The antibody Fv in these trials covers a helix, a short loop and the start of the next helix on a coiled-coil protein from Entamoeba histolytica. The helices present mostly hydrophobic side chains, while the loop is largely polar.

Target: MQTPENPEITELKNQLEQLKVQKNELVQKKEEIEKQKSSTYLKSLLQQQNKQINQNCSELISKLMSNEITFDEFSTKFIELKTNSHLNIMLMGK

Starting Fv: VH: QVQLQQSGAELVRPGASVTLSCKASGYDLSKNVAHWVKQTPVHGLEWIGTIVPVLGVTAYNQKFKGKAILTAGKSSSTAYMELRSLTSEDSAVYYCTGPIGFETYWGQGTLVTVSA VL: DVVMTQTPLSLPVSLGDQASISCRSSQSILDSNGNSTLHWYLQKPGQSPNLLIYKVSNRASGVPDRFSGSGSGTDFTLKISRVEAEDLGVYFCSQLYNESETFGGGTKLEIK

In silico complex, binder last:
């Protein structure tokens, strides 16, 4: 059984539809922000790792300049550190 | 055998610059460290700075920052030191030195005389 | 900065005497492996310094066994058991600390 809709009910339905649209827009914004935080977090971890790698490289250079390690010892460890740092830079570029 | 051969004596005027060289033979300087040392009767032996030739990285005694510049040749087993804005206080014998393993070798020294 | 203090400044001896030279650092000179980075050089008249002893007690190649080094902490000693004419000259101690090298003031070994 169908009756003509009350004008007040029609207005409430319009308001509800506008709220549903707003809700969907906010949900989409929330999902995009969560994606960005995840990518930003990974980049932050790689940056922190490279900061530690740079400190370790500086320590190796200091030990070499202080005659504490030989050049062969230095070069082996230094190449490993620089390889890992370069890999992290490449991963951050995605 | 292992040698550090330094460039010959220099007689220079105040305000000039001079570049000293240190050539390694019997080993590869690109696989080593080079140190520079100044000797005077008044101050004895003073470390000037250090270079890692393969990287071009340097460390300096604060006293010699702006006075000395350390470089290394890309295709030669040679380290260089430029001394800038020479004064009579720069008159000294300058040595290059470096390790092979844990033993340190010294060049013969280069006399620099700054004559007013 | 690490200060290296040598004593005596002059050491007159007769040939065949035992000689002893002291070097004191103003602070610890240990590397990351616990080794003291203390070295000894001899500069003969008209020559550049030459390494005698590295890391406190290790004789460099070709150095006679009459030269010995000892010490720990901040106090180090070079001994010559029987001084020969070729041992005359100025003795220096040195150390490396945090990329910085410092030298003692020298000890002149001379005939009295």
């Amino acid at each position: 059984m169908q009756t003509p809709e009350n004008p007040e009910i029609t207005e409430l339905k319009n308001q509800l539809e506008q709220l549903k649209v707003q809700k969907n827009e906010l949900v989409q914004k929330k999902e995009e922000i969560e994606k960005q935080k995840s990518s930003t977090y990974l980049k932050s971890l790689l940056q922190q790792q490279n900061k530690q790698i740079n400190q370790n490289c500086s320590e190796l250079i200091s030990k070499l300049m202080s005659n504490e390690i030989t050049f062969d010892e230095f070069s082996t460890k230094f190449i490993e550190l620089k390889t890992n740092s370069h890999l992290n830079i490449m991963l951050m570029g995605k | 055998q292992v040698q550090l051969q330094q460039s010959g004596a220099e007689l220079v005027r105040p305000g000039a610059s001079v570049t000293l060289s240190c050539k390694a033979s019997g080993y590869d300087l690109s696989k080593n460290v080079a140190h520079w040392v100044k000797q005077t009767p008044v101050h004895g032996l003073e470390w000037i700075g250090t270079i890692v030739p393969v990287l071009g990285v340097t460390a300096y005694n604060q006293k010699f920052k702006g006075k000395a510049i350390l470089t290394a040749g890309k295709s030669s087993s040679t380290a260089y030191m430029e001394l800038r804005s020479l004064t009579s206080e720069d008159s000294a014998v300058y040595y290059c030195t470096g390790p092979i393993g844990f033993e340190t070798y010294w060049g013969q020294g280069t006399l620099v005389t700054v004559s007013a | 900065d690490v200060v290296m203090t040598q004593t005596p400044l002059s050491l007159p001896v007769s040939l065949g005497d035992q000689a002893s030279i002291s070097c004191r650092s103003s602070q610890s000179i240990l590397d990351s492996n616990g080794n003291s980075t203390l070295h000894w050089y001899l500069q003969k008249p008209g020559q550049s310094p030459n390494l005698l002893i590295y890391k406190v007690s290790n004789r460099a190649s070709g150095v006679p066994d009459r030269f010995s080094g000892s010490g720990s902490g901040t106090d180090f000693t070079l001994k010559i058991s029987r001084v020969e004419a070729e041992d005359l000259g100025v003795y220096f101690c040195s150390q490396l600390y945090n990329e910085s090298e410092t030298f003692g003031g020298g000890t002149k070994l001379e005939i009295k």

All structures and binding outcomes here are computational estimates, and none has been measured. Binder residues are marked HC (heavy chain) or LC (light chain), numbered sequentially along each chain; unmarked residues belong to the target. Each trial is compared with the reference, the best design so far, initially the starting Fv.

In the HC K31M variant, predicted recognition of the target is poorer than in the reference. The CDR-H1 lysine rests against F71. Methionine keeps a long side chain but drops the charge, and the variant cannot be placed reliably, so the cause stays open.

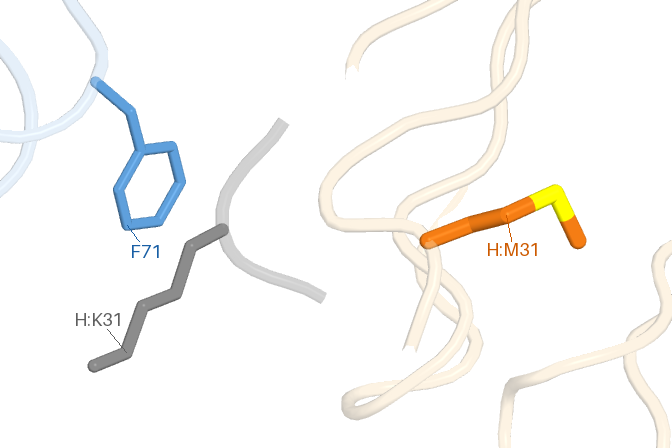
HC K31M overlaid on the reference pose near F71, with the old side chain gray, the new one orange and target residues blue. The close-ups each come from a single predicted structure, whose polar contacts are dashed; the description keeps to bonds found in a majority of the models.

Once HC L55A and LC L96I are introduced, the modelled interaction weakens sharply. HC L55 in CDR-H2 nestles against I61, F74 and F78, while LC L96 in CDR-L3 meets S66 and N67. No dependable pose emerges. Alanine probably leaves the hydrophobic patch underfilled, though isoleucine's different branching could also contribute.

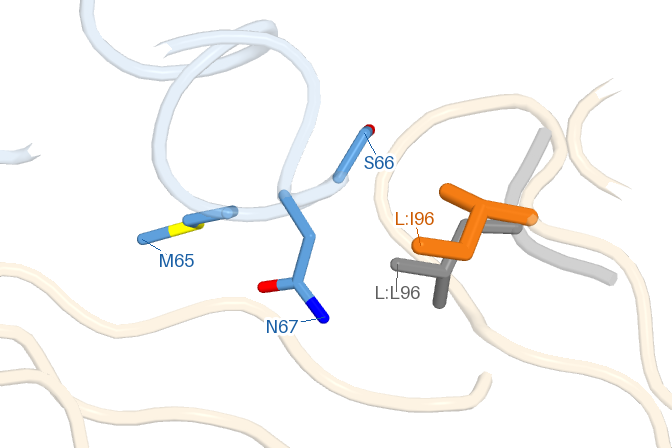
LC L96I overlaid on the reference pose beside M65, S66 and N67.

With HC S30A, the binder is predicted to underperform the reference. This CDR-H1 serine only grazes F71, and the variant's placement is uncertain. The contacts don't explain why removing its hydroxyl matters.

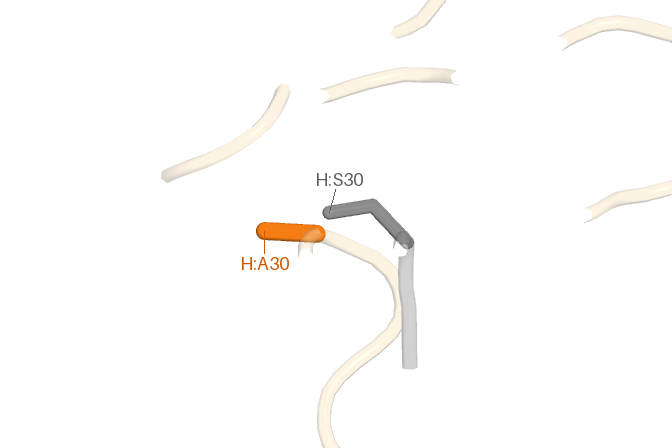
HC S30A, with no target residue close enough to draw.

Under HC V54L and LC S32F, computed affinity moves steeply downward. HC V54 leans on F71, and LC S32 in CDR-L1 hydrogen-bonds to E68 through both side chain and backbone. Phenylalanine cannot replace that hydroxyl and both substitutions add bulk, but without a trustworthy pose these remain possible causes.

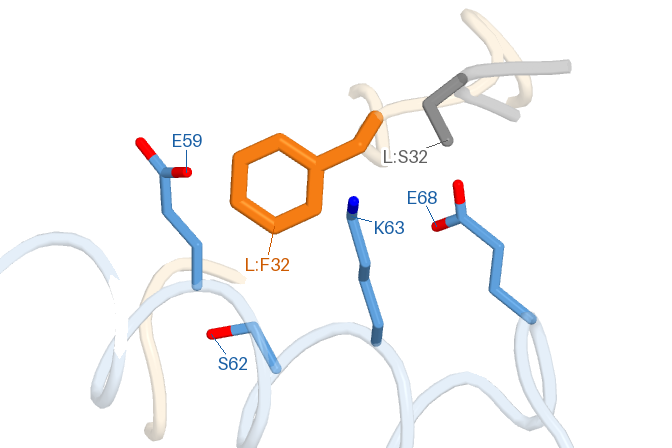
LC S32F with E59, S62, K63 and E68.

After HC S30D and LC S32N, the binder shows a large predicted loss in affinity. Aspartate adds charge at the fringe near F71, while asparagine lengthens the side chain bonding to E68. It may not suit serine's geometry, but the pose is unresolved.

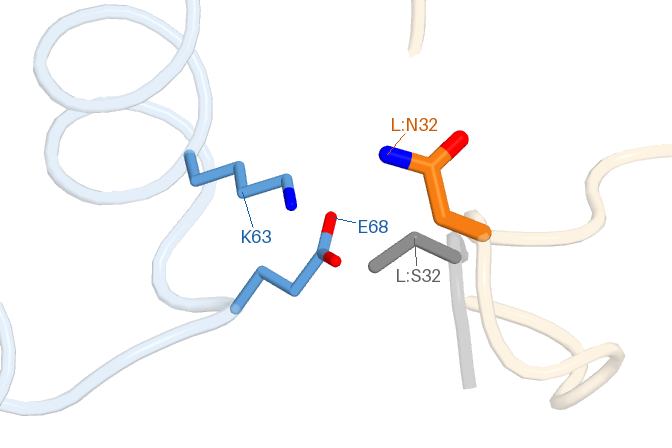
LC S32N overlaid on the reference pose near K63 and E68.

For HC T58L paired with LC S32N, the computed verdict is unfavorable. HC T58 only brushes M65, and again no reliable pose results. The repeated decline casts suspicion on replacing the E68-binding serine, although that substitution is never tested alone.

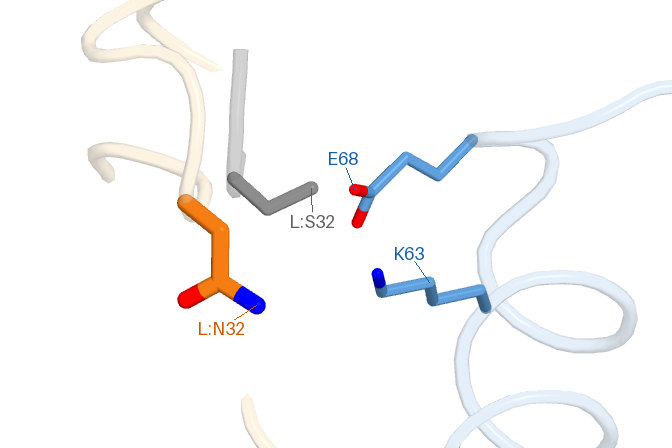
LC S32N, from the pairing with HC T58L, overlaid on the reference pose near K63 and E68.

In the HC T104Y variant, predicted recognition improves. The CDR-H3 threonine hardly reaches N67, whereas tyrosine lies against it, plausibly because the ring spans the gap. HC P99 lets go of N67, but HC V57 gains contact with M65, HC F102 with I69 and LC T37 with N67. This becomes the reference.

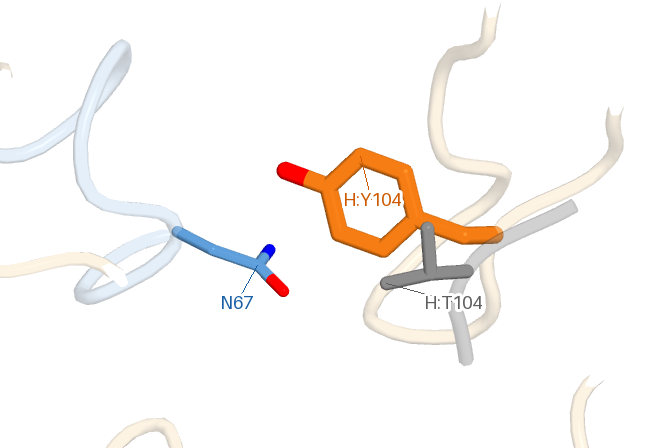
HC T104Y beside N67.

Once HC V33W and LC E99Q are introduced, the predicted interaction weakens greatly. HC V33 sits against L64, where tryptophan may be too large. LC E99 touches S62 and M65 and bonds to S66 through its backbone; glutamine keeps its shape without the charge. With no settled pose, their effects cannot be separated.

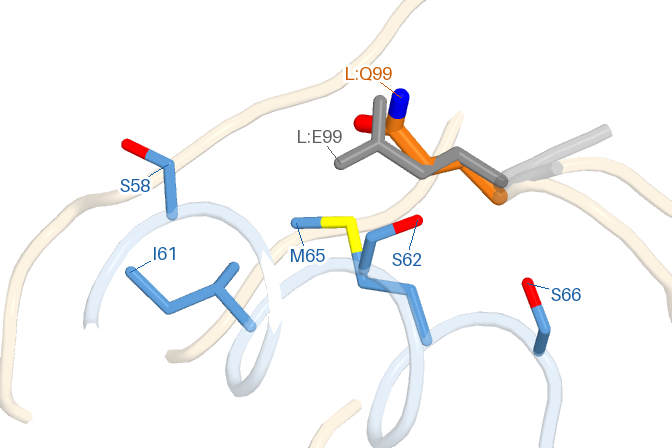
LC E99Q overlaid on the reference pose near S58, I61, S62, M65 and S66.

With LC D31N and LC L96Q, the binder is expected to outperform the reference. Asparagine keeps the contact with E68 while removing a neighboring negative charge, which should ease repulsion. Glutamine still rests on S66 and adds a hydrogen bond to it from its own backbone. HC F102 and LC T37 now reach E68 and LC E99 bonds to S62, though LC K55 loses its bond to the N67 backbone. Either substitution may be responsible, and both are carried forward.

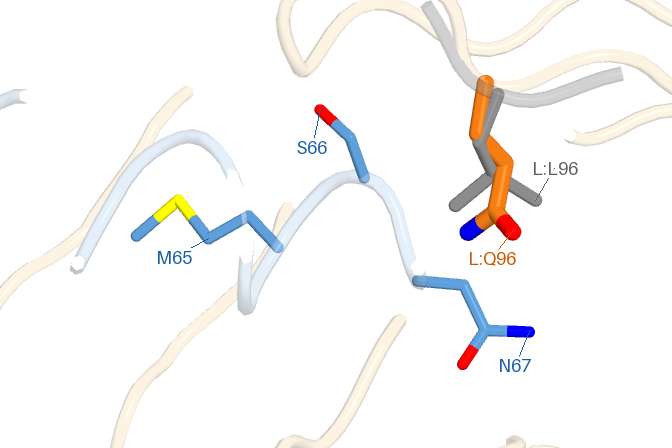
LC L96Q with M65, S66 and N67.

Under HC L55W and LC Q96T, modelled affinity falls a long way. Tryptophan may overcrowd the I61, F74 and F78 patch, while threonine shortens the side chain lying against S66. The pose is too uncertain to confirm either explanation.

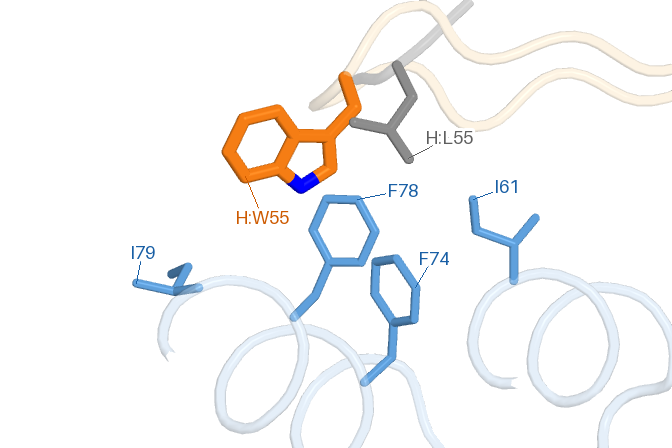
HC L55W with I61, F74, F78 and I79.

After HC L55M and LC Y97P, the model shows a large loss in affinity. Methionine retains F74 and F78 but misses I61, suggesting that leucine's branched shape fits better. Proline skims S66 as the tyrosine did, but could constrain CDR-L3. HC F102 also loses its hydrogen bond to N67 and its contacts with E68 and I69, while HC P99, HC G101 and LC S32 gain contacts on that loop.

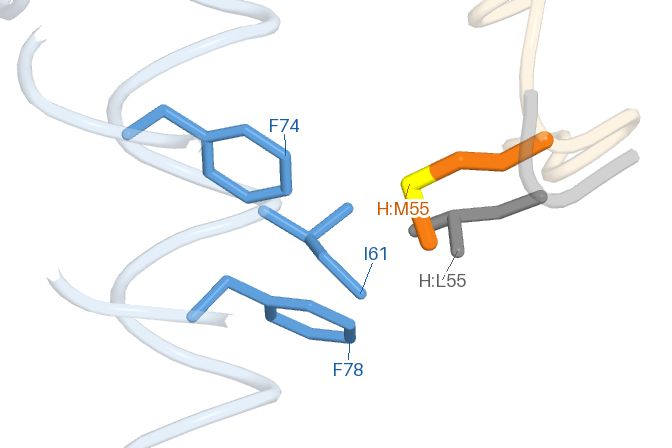
HC L55M with I61, F74 and F78.

Looking at HC A59V and LC N31G, the predicted verdict is unfavorable. Valine meets M65 just as alanine does, while glycine gives up most of the contact with E68. LC S32 gains a hydrogen bond there, but the missing side chain or a looser CDR-L1 may outweigh it.

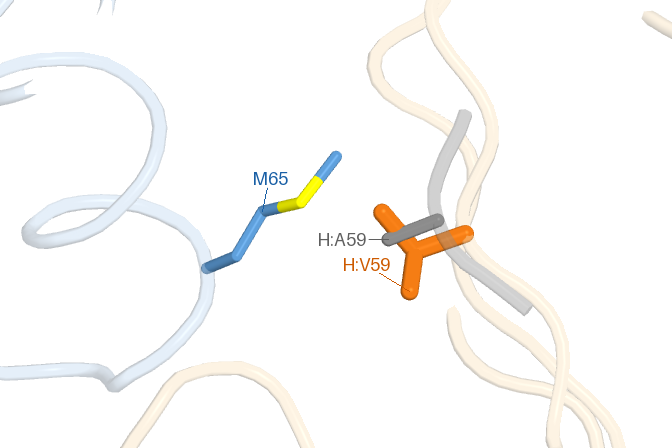
HC A59V beside M65.

In the variant with LC N31D and LC T37V, computed recognition is much poorer. Aspartate again puts negative charge beside E68. Valine lacks the hydroxyl with which threonine bonds to the S66 backbone, and it also loses steady contact with N67 and E68. Both are plausible costs, despite new bonds from LC S32 to E68.

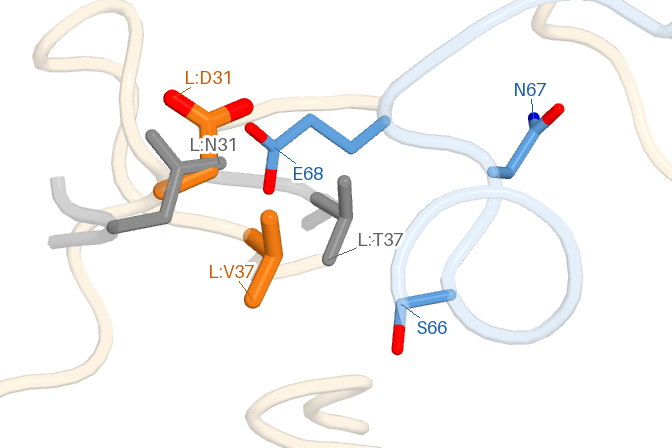
LC T37V and LC N31D with S66, N67 and E68.

Once HC F102H and HC Y104R are introduced, the modelled interaction weakens. Phenylalanine stretches along N67, E68, I69 and T70, with its backbone bonded to N67; histidine merely grazes T70. Arginine loses tyrosine's hold on N67, and LC T37 disengages too. Although LC K55 regains its bond, the loop seems better served by the original rings.

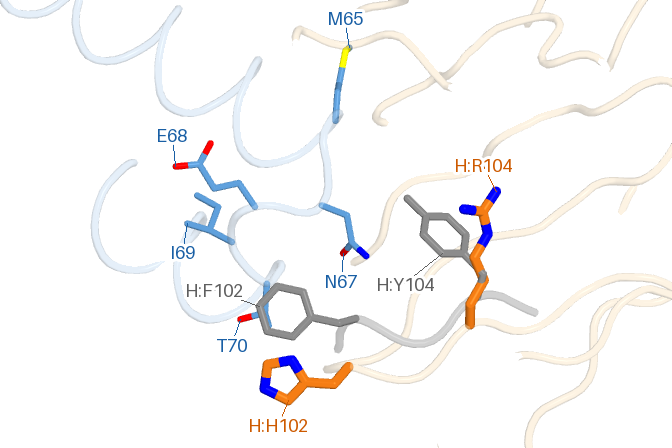
HC F102H and HC Y104R with M65, N67, E68, I69 and T70.

With HC L55Q, the binder is predicted to underperform the reference by a wide margin. Glutamine keeps F78 but loses I61 and F74, and HC F102 and LC T37 loosen on the target loop. This lone substitution gives direct evidence that the position matters, probably because a polar amide suits the hydrophobic patch poorly.

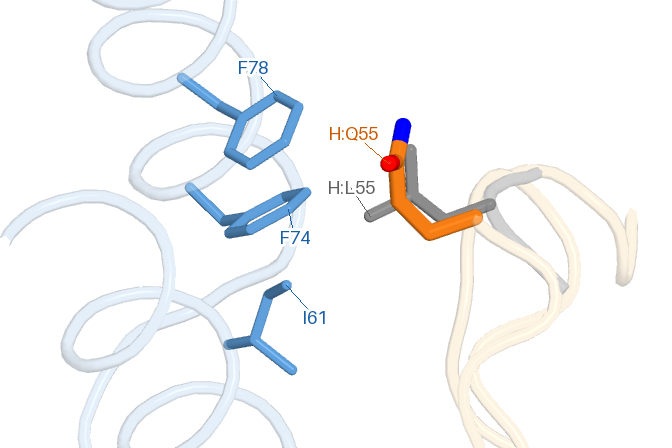
HC L55Q with I61, F74 and F78.

Under LC T37S and LC E99R, predicted affinity moves upward. Serine keeps the bond to the S66 backbone while giving up contact with N67 and E68. Arginine retains S62 and M65 and reaches farther along the helix, touching I61 and bonding to the side chain and backbone of S58. That reach may outweigh the lost backbone bonds from LC 96 and LC 99 to S66, though neither substitution is isolated. Both enter the reference.

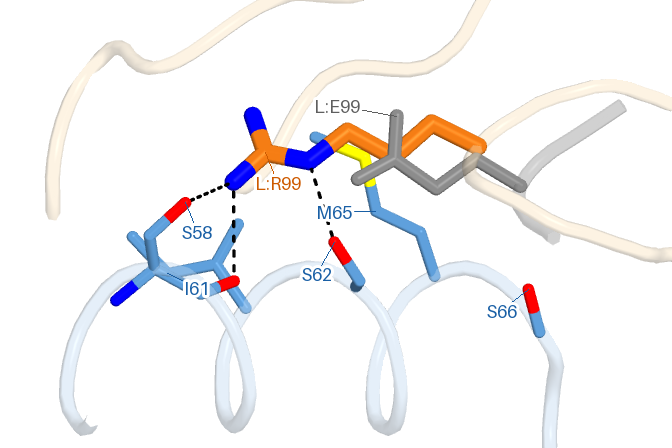
LC E99R with S58, I61, S62, M65 and S66.

After LC S32M and LC S37H, the binder shows a predicted loss in affinity. LC S32 now only brushes E68, and methionine makes no lasting contact. Histidine keeps the S66 bond and adds one to E68, but HC F102 loses its hold on N67 and E68. Histidine may be crowding it out, even as HC P99 and HC G101 pick up N67.

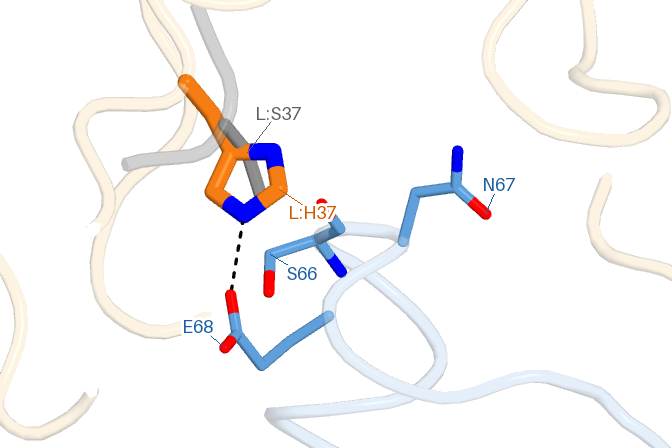
LC S37H with S66, N67 and E68.

For HC K31R with LC S37N, the computed verdict is unfavorable. Arginine stays on F71 and adds a salt bridge to D72, while asparagine preserves the S66 bond. Contacts with N67 increase, but HC V57 leaves I61 and HC F102 leaves E68. Those losses may cancel the benefit of the salt bridge.

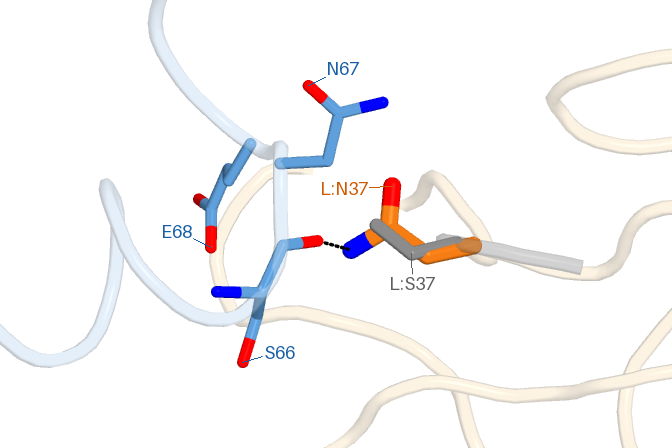
LC S37N with S66, N67 and E68.

The best design overall carries HC T104Y with LC D31N, T37S, L96Q and E99R. It is predicted to bind far better than the starting Fv, with a confidently modelled interface.

Final Fv: VH: QVQLQQSGAELVRPGASVTLSCKASGYDLSKNVAHWVKQTPVHGLEWIGTIVPVLGVTAYNQKFKGKAILTAGKSSSTAYMELRSLTSEDSAVYYCTGPIGFEYYWGQGTLVTVSA VL: DVVMTQTPLSLPVSLGDQASISCRSSQSILNSNGNSSLHWYLQKPGQSPNLLIYKVSNRASGVPDRFSGSGSGTDFTLKISRVEAEDLGVYFCSQQYNRSETFGGGTKLEIK

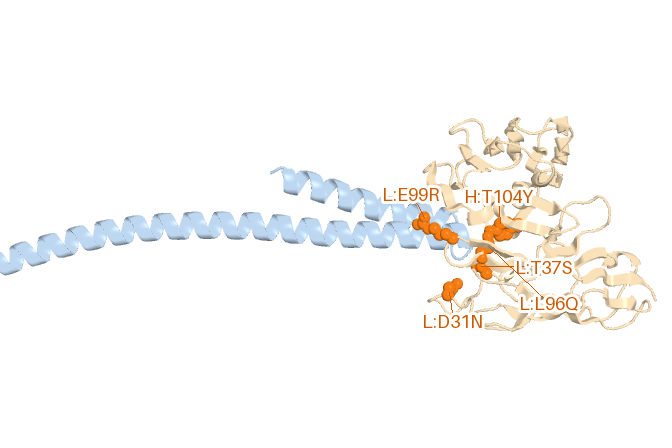
The final complex, with the target pale blue, the binder pale orange and side chains that differ from the start as orange spheres.

On this target's helices, the predictions favor closely fitted hydrophobic side chains. Leucine at HC 55 covers I61, F74 and F78, supported by HC V33, T50, V52, V57 and A59 around I61, L64 and M65, while HC K31 and V54 cover F71. Along the N67 to T70 loop, they favor aromatic rings at HC 102 and HC 104.

For the light chain, the favored chemistry is polar: a neutral amide at LC 31 beside E68, which LC N33 also bonds to, a small hydroxyl at LC 37 for the S66 backbone, glutamine at LC 96, and arginine at LC 99 reaching S58 and S62. These preferences come from paired substitutions, so individual credit is uncertain.

The predictions argue against replacing HC L55 or HC S30, putting methionine at HC 31 and, more tentatively, placing negative charge beside E68 or enlarging LC 32 or LC 37. An added hydrogen bond or salt bridge does not guarantee a predicted gain, especially when HC F102 loses contact with the loop.